The target is a phage head-tail adapter protein from Lactobacillaceae.

Target sequence: MKTTYKRPTTSSGDLRTPIAFYRMTENEGIEPGEMLTEPLFECLSQAYAPSNKDNAILETHGVKRGVTVKIRDTRGGFFPKNNDGAVIDDYRYQNVHGENIVWNVVDVRPDFEDDRFIVVVLGESE

Starting minibinder sequence: SDFYDKAKDPLQELPFALYVLYRLLMAEGGKEKALEVADYILNRIDEYEEAGYDDDFEDIRELTQRLKAKVEAQ

The predicted pose of the binder on its target:
Amino acid sequence: MKTTYKRPTTSSGDLRTPIAFYRMTENEGIEPGEMLTEPLFECLSQAYAPSNKDNAILETHGVKRGVTVKIRDTRGGFFPKNNDGAVIDDYRYQNVHGENIVWNVVDVRPDFEDDRFIVVVLGESE
Amino acid sequence: SDFYDKAKDPLQELPFALYVLYRLLMAEGGKEKALEVADYILNRIDEYEEAGYDDDFEDIRELTQRLKAKVEAQ
């Protein structure tokens, strides 16, 4: 097999953004000033602006601001669930006080171009 | 058990270990531990490949080697 080929769309170098996923409490949201305690899973991700499709999904949930992340599929290990919390450790995803924004998982799907990865659509509550 | 199941699943263990490596690289004073975690990841990949888990780890191996080289170049 000769290399007349193009590289996979995602490479190891593209996963540079730390992310942590959290179980949100079922009965009550996080109290003002309260921090998430123990993450369910922590990994590196590629974070990028939502696609038109992702924005349509966000609008359906009444969410104005979103971010899409791509992470390595654990294939039966951790899998993000809708309404899980997520925190991205990157200055671009901080509030005006310099605190990391807590996102909610809005949608999860496989990356149909590279099945090693899954795509997670995150939304910020108002 | 959660940990025992994670230890059996390289596609959960190794991405988390990469996260730990990255956090140590960015932390003040974490560089020696970062090298230890990088070597751990590379050794675990070798063990998984010996057990028949081929090809699925090259993205992780390359990133781990790149991060390790960054630590060593300091």

All structures here are computed, and each change in binding reflects a model's assessment of the variant's interface, not a measurement.

## Round 1: Tyr19

What happens on changing the binder's tyrosine 19 to arginine?

Binding is predicted to be severely impaired, and the starting design is kept. Tyr19, in helix 2, rests against the target's Pro18, Glu42 and Cys43 and hydrogen-bonds to Glu42. With arginine, the binder cannot be placed reliably. Despite the acidic Glu42, this patch probably needs hydrophobic packing that a flexible, charged side chain supplies poorly.

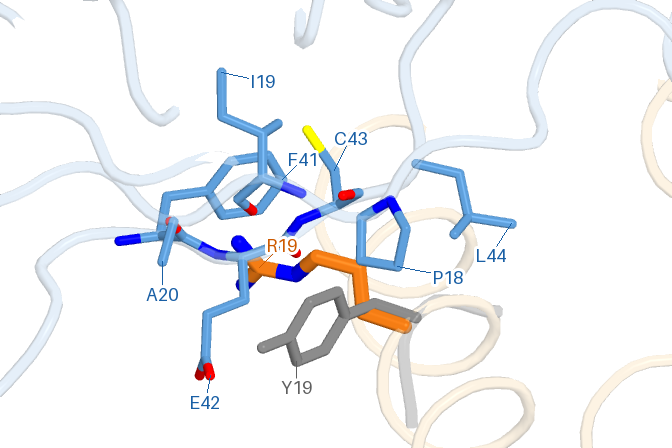
Tyrosine 19 (gray) to arginine (orange), overlaid on the earlier pose, with the target's Pro18, Glu42 and Cys43 in blue. In every panel, a dashed line is a polar contact in that particular model; a bond that most other predictions lack is treated as absent in the text.

## Round 2: Asp9

How does the design respond to changing aspartate 9 to asparagine?

This substitution is predicted to improve binding greatly, and the variant becomes the best design so far. Asp9, in a binder loop, only grazes the target's Thr74, Gly76 and Gly77. Asn9 hydrogen-bonds to the Thr74 backbone, and elsewhere binder Asp56 gains contact with target Arg116. A neutral side chain that can donate a hydrogen bond likely suits this loop's backbone oxygens better than a negative charge does.

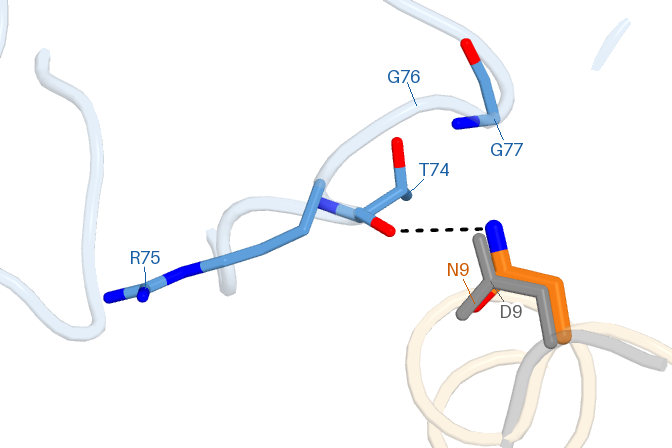
Aspartate 9 to asparagine, beside the target's Thr74, Arg75, Gly76 and Gly77.

## Round 3: Leu11

What comes of changing leucine 11 to tyrosine in the binder's helix 2?

Predicted binding is about the same, so leucine stays. Both residues lie against the target's Thr74 and Arg75. Tyrosine adds a hydrogen bond to Arg75, while binder Asp56 loses contact with target Arg116. The shared packing may be what matters here.

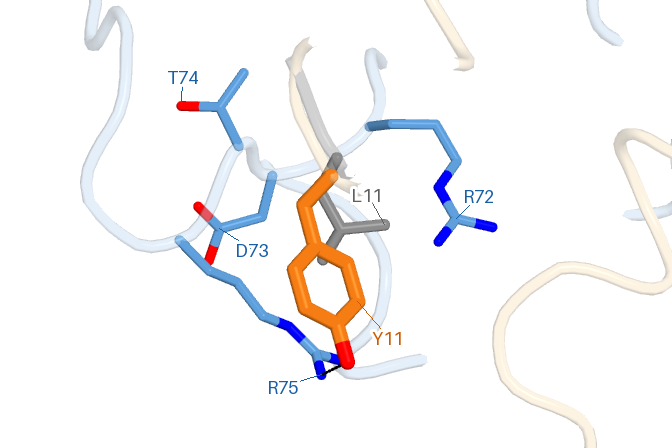
Leucine 11 to tyrosine, near the target's Thr74 and Arg75.

## Round 4: Asp59

In helix 4, what is the effect of changing aspartate 59 to glutamate?

Little change in binding is predicted, and aspartate is retained. Asp59 contacts the target's Ser12 and forms salt bridges with Arg72 and Arg116. The longer glutamate keeps Ser12 and the Arg72 bridge but trades Arg116 for contact with Phe117. Binder Gln12 also loses its packing against target Thr74 and Gly77. Either acid seems able to serve as Arg72's partner.

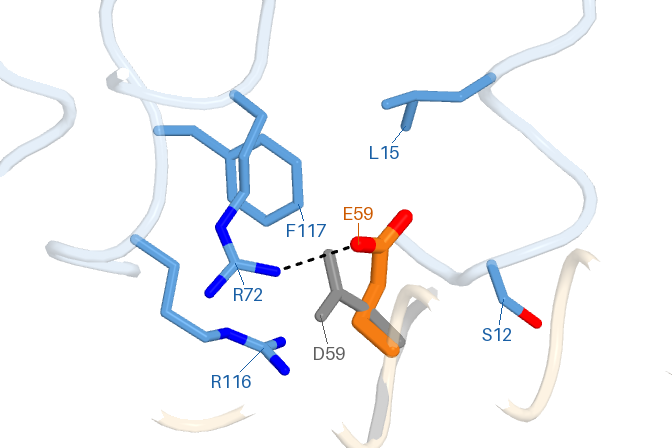
Aspartate 59 to glutamate, among the target's Ser12, Arg72, Arg116 and Phe117.

## Round 5: Tyr19

How does changing tyrosine 19 to leucine turn out?

Binding is predicted to hold roughly steady, and tyrosine remains. Leucine gives up the hydrogen bond to target Glu42 but still covers Pro18, Glu42 and Cys43, and also reaches Leu44. Elsewhere, binder Arg23 and Asp55 gain salt bridges to target Glu42 and Arg75 respectively, and binder Asp59 meets target Phe117. Tyrosine's hydroxyl appears dispensable when hydrophobic packing is preserved, though these other contacts may compensate.

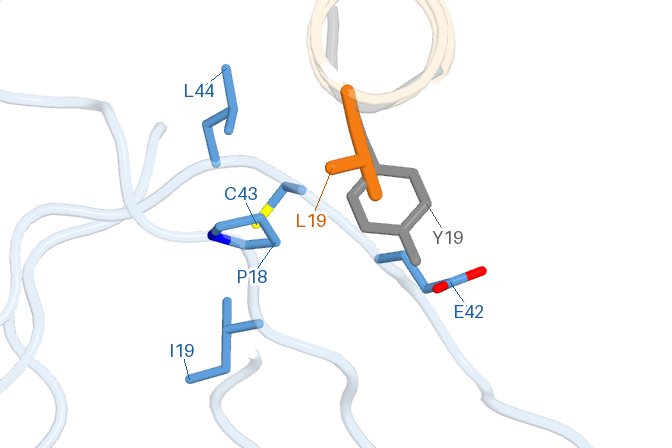
Tyrosine 19 to leucine, with the target's Pro18, Glu42, Cys43 and Leu44.

## Round 6: Pro15

What follows from changing proline 15 to threonine in helix 2?

Threonine is predicted to improve binding, and it joins Asn9 in the best design so far. Pro15 leans on the target's Arg72, whereas Thr15 meets Phe41. Binder Phe16 now also touches Phe41, binder Leu11 takes up contact with Arg72, and binder Asn9 adds a hydrogen bond to the target's Arg75 backbone. Binder Asp59 loses its salt bridge to target Arg116. The benefit may come from a closer fit of this whole stretch of helix.

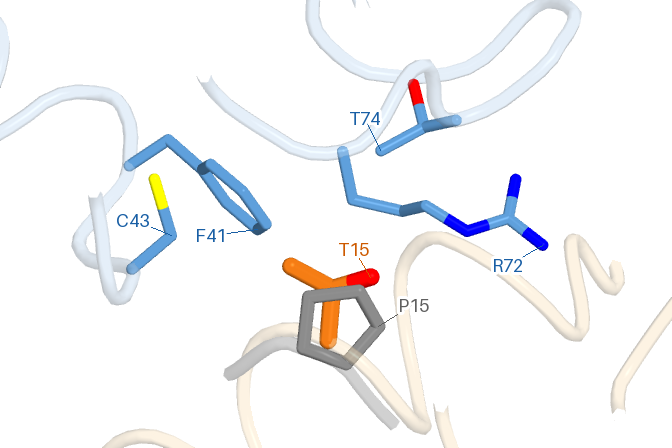
Proline 15 to threonine, near the target's Phe41 and Arg72.

## Round 7: Phe16

One residue along, what does changing phenylalanine 16 to tyrosine do?

It leaves predicted binding essentially unchanged and is not carried forward. Either ring sits against the target's Phe41 and Glu42, suggesting that the hydroxyl adds little. Binder Lys8 and Thr15 gain contacts with target Gly77 and Thr74, while binder Leu11 and Tyr22 lose their packing against target Arg72 and Arg16. The hydrogen bond from binder Gln12 to the target's Phe78 backbone also goes.

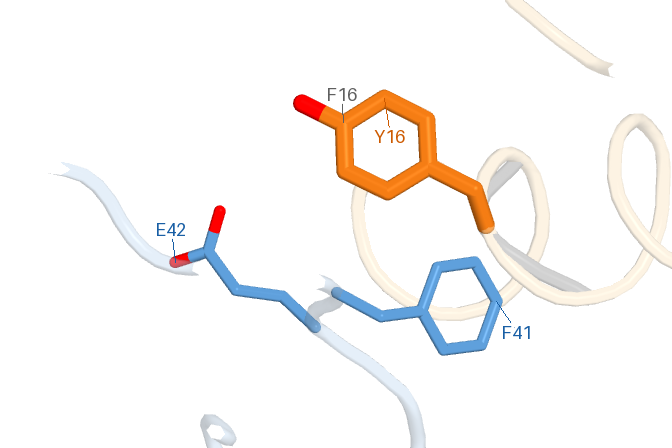
Phenylalanine 16 to tyrosine, beside the target's Phe41 and Glu42.

## Round 8: Asp59

What is the result of changing aspartate 59 to glutamine?

Glutamine is predicted to impair binding sharply, so aspartate stays. In the best design so far, Asp59 nestles among the target's Arg72, Arg116 and Phe117 and forms a salt bridge with Arg72. The variant yields no dependable bound structure. Since the similarly sized glutamate is tolerated in round 4, loss of the negative charge is the likely cause.

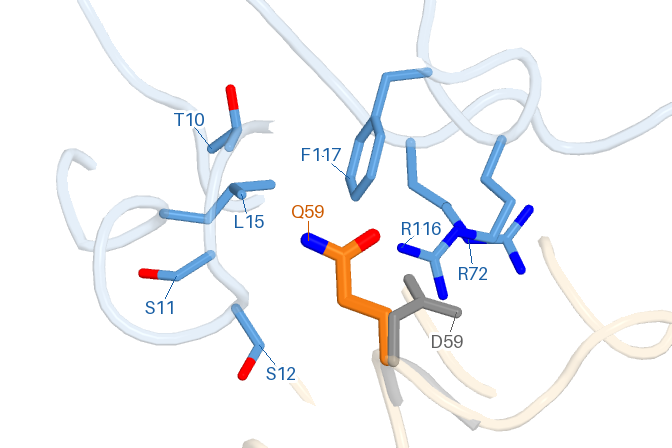
Aspartate 59 to glutamine, overlaid on the earlier pose near the target's Arg72, Arg116 and Phe117.

## Round 9: Arg66

Farther along helix 4, how does changing arginine 66 to glutamate fare?

Binding is expected to be about the same, and arginine is kept. Arg66 hydrogen-bonds to the target's Ser12, while glutamate instead forms a salt bridge with Arg16. Binder Lys8 gains contact with target Gly77, and binder Gln12 loses its hydrogen bond to target Phe78. The charge match looks attractive, but it may simply exchange one polar interaction for another of similar worth.

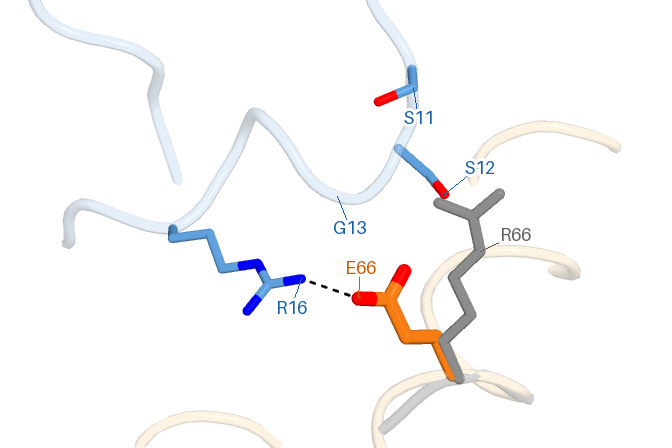
Arginine 66 to glutamate, with the target's Ser12 and Arg16.

## Round 10: Glu58

What happens when a substitution shortens glutamate 58 to aspartate?

The prediction for binding hardly moves, so glutamate remains. Either side chain at this helix 4 position only brushes the target's Arg116. At the fringe of the interface, the length of the acid probably matters little.

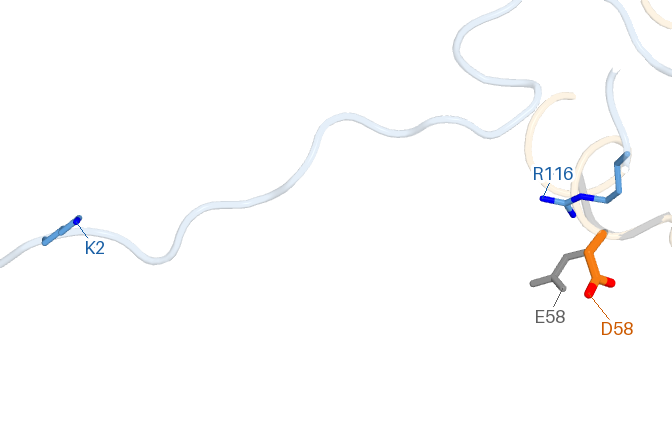
Glutamate 58 to aspartate, with the target's Lys2 and Arg116.

## Round 11: Asn9

Back in the binder's loop, what comes of changing asparagine 9 to tyrosine?

Predicted binding stays about level, and asparagine is retained. Asn9 hydrogen-bonds to the target backbone at Thr74 and Arg75. Tyrosine bonds to the backbone at Gly76 instead and lies across Gly76 and Gly77. Both side chains are neutral hydrogen-bond donors, which supports the idea that this chemistry counts for more here than size.

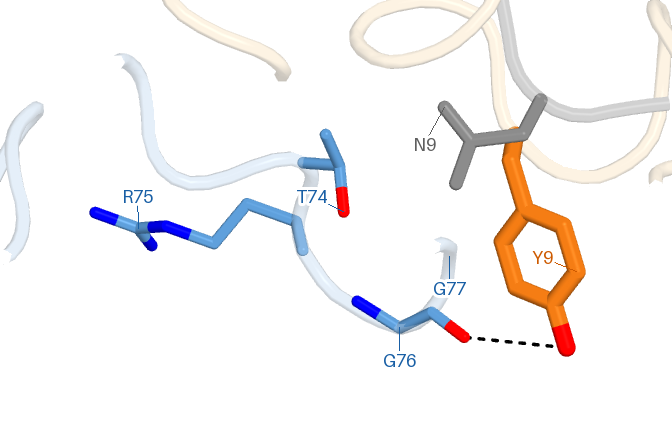
Asparagine 9 to tyrosine, alongside target residues Thr74 through Gly77.

## Round 12: Leu18

How does the binder respond to changing leucine 18 to tryptophan?

The substitution is predicted to impair binding greatly and is set aside. Leu18, in helix 2, makes only glancing contact with the target's Leu44, yet with tryptophan the modelled complex becomes uncertain. So light a contact does not explain the result. The bulky ring might crowd the interface or disturb the binder's own fold.

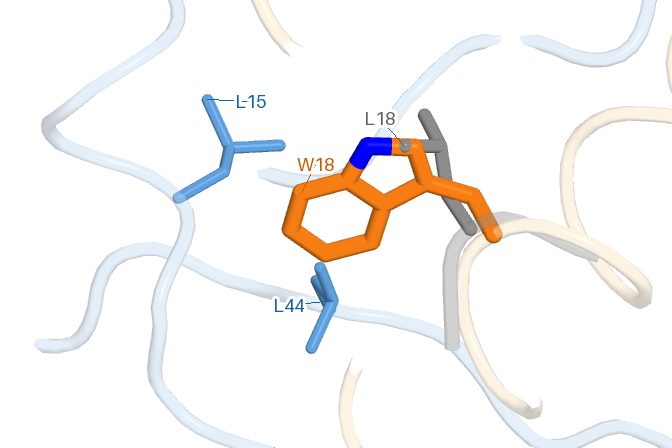
Leucine 18 to tryptophan, overlaid on the earlier pose near the target's Leu15 and Leu44.

## Round 13: Arg23

What is the effect of changing arginine 23 to tyrosine in helix 2?

Binding is predicted to be heavily impaired, and arginine stays. Arg23 lies against the target's Pro18 and forms a salt bridge with Asp89. The tyrosine variant has no trustworthy placement on the target. An aromatic ring could offer packing, but it lacks the positive charge that Asp89 appears to call for.

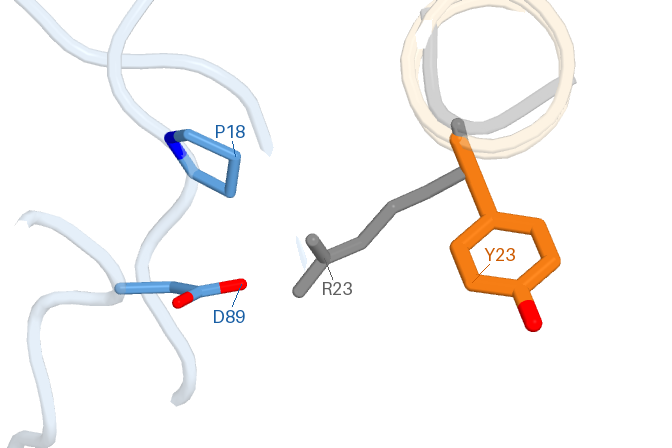
Arginine 23 to tyrosine, overlaid on the earlier pose with the target's Pro18 and Asp89.

## Round 14: Arg23

And what about changing arginine 23 to serine?

Serine is also predicted to impair binding severely, so arginine is again kept. As with tyrosine, no reliable complex emerges. Serine is small, making excess bulk an unlikely common explanation. Both results point to a need for a long, positive side chain that can reach past the target's Pro18 to Asp89.

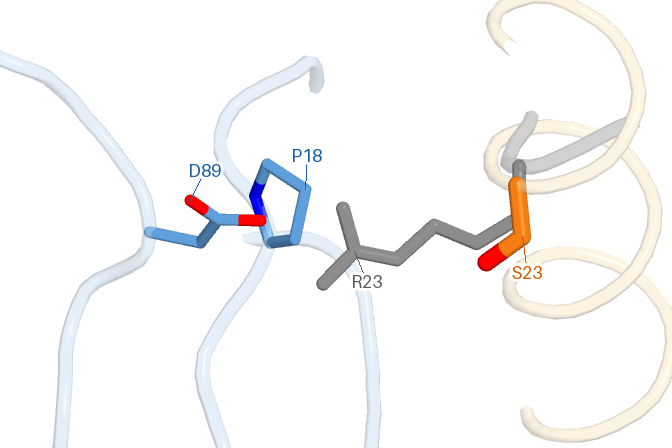
Arginine 23 to serine, overlaid on the earlier pose with the target's Pro18 and Asp89.

## Round 15: Thr15

What follows from changing threonine 15 to asparagine?

A large impairment of binding is predicted, and threonine remains. Asparagine contacts the target's Arg72 in place of Phe41, and binder Phe16 loses Phe41 too. Arg72 in turn loses its packing with binder Leu11 and its hydrogen bond with the backbone of binder Asp56. New contacts from binder Gln12, Arg23 and Asp59 to target Phe78, Asp89 and Ser12 apparently fail to compensate. Threonine's methyl group may suit the Phe41 ring better than a polar amide, so its advantage seems to involve more than removing proline.

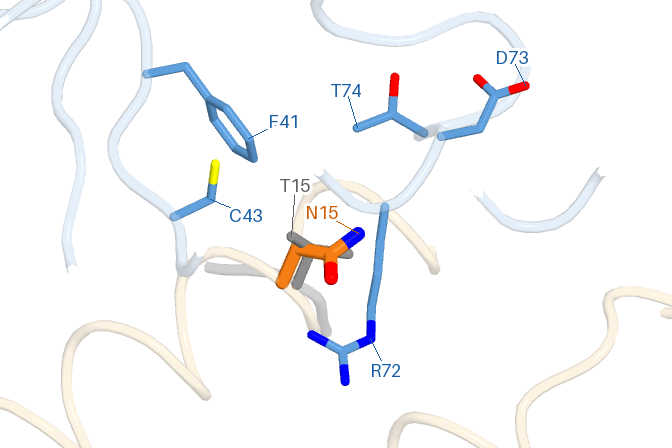
Threonine 15 to asparagine, near the target's Phe41 and Arg72.

## Round 16: Tyr19

What does changing tyrosine 19 to lysine do?

It is predicted to impair binding markedly, by a wide margin, and tyrosine is kept. Tyr19 covers the target's Pro18, Glu42 and Cys43, but with lysine the binder's position is left in doubt. Because arginine behaves alike and leucine is tolerated, this site probably favors a hydrophobic side chain over a positive one.

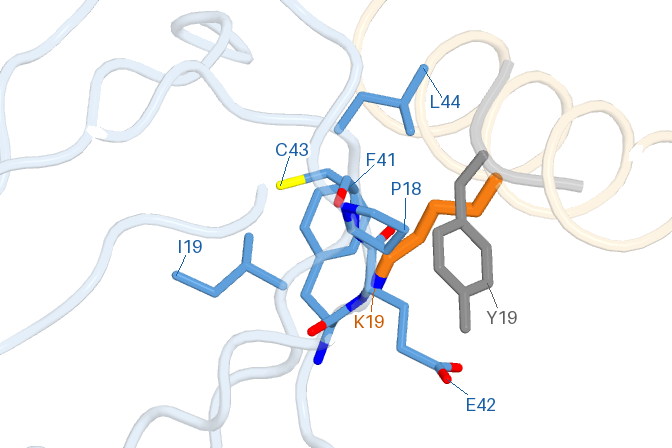
Tyrosine 19 to lysine, overlaid on the earlier pose near the target's Pro18, Glu42 and Cys43.

## The resulting design

Which design comes out best overall?

It carries aspartate 9 to asparagine and proline 15 to threonine, which together are predicted to improve binding greatly over the start.

Final sequence: SDFYDKAKNPLQELTFALYVLYRLLMAEGGKEKALEVADYILNRIDEYEEAGYDDDFEDIRELTQRLKAKVEAQ

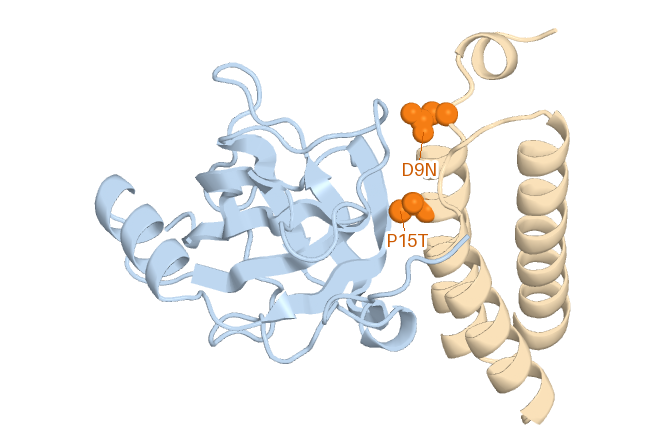
The whole final complex, with the target pale blue, the binder pale orange, and the binder's Asn9 and Thr15 side chains as orange spheres.

## The target's preferences

What does this target want from a binder?

The predictions favor a helix laid against the target's strands. On the binder, that means threonine at 15 and phenylalanine or tyrosine at 16 to meet target Phe41, with tyrosine or leucine at 19 over target Pro18, Glu42 and Cys43. Binder Gln12, Tyr22, Asp56 and Leu63 add contacts in the confidently modelled final interface, though their importance is untested.

They also favor matched charges, with arginine at binder position 23 facing target Asp89 and an acid at 59 facing target Arg72. Beside the target loop from Thr74 to Gly77, they favor a neutral hydrogen-bond donor at binder position 9 and accept leucine or tyrosine at 11. Positions 58 and 66 tolerate the substitutions tried.

The choices they disfavor are aspartate at 9, proline or asparagine at 15, tryptophan at 18, a positive charge at 19, and loss of the charge at 23 or 59.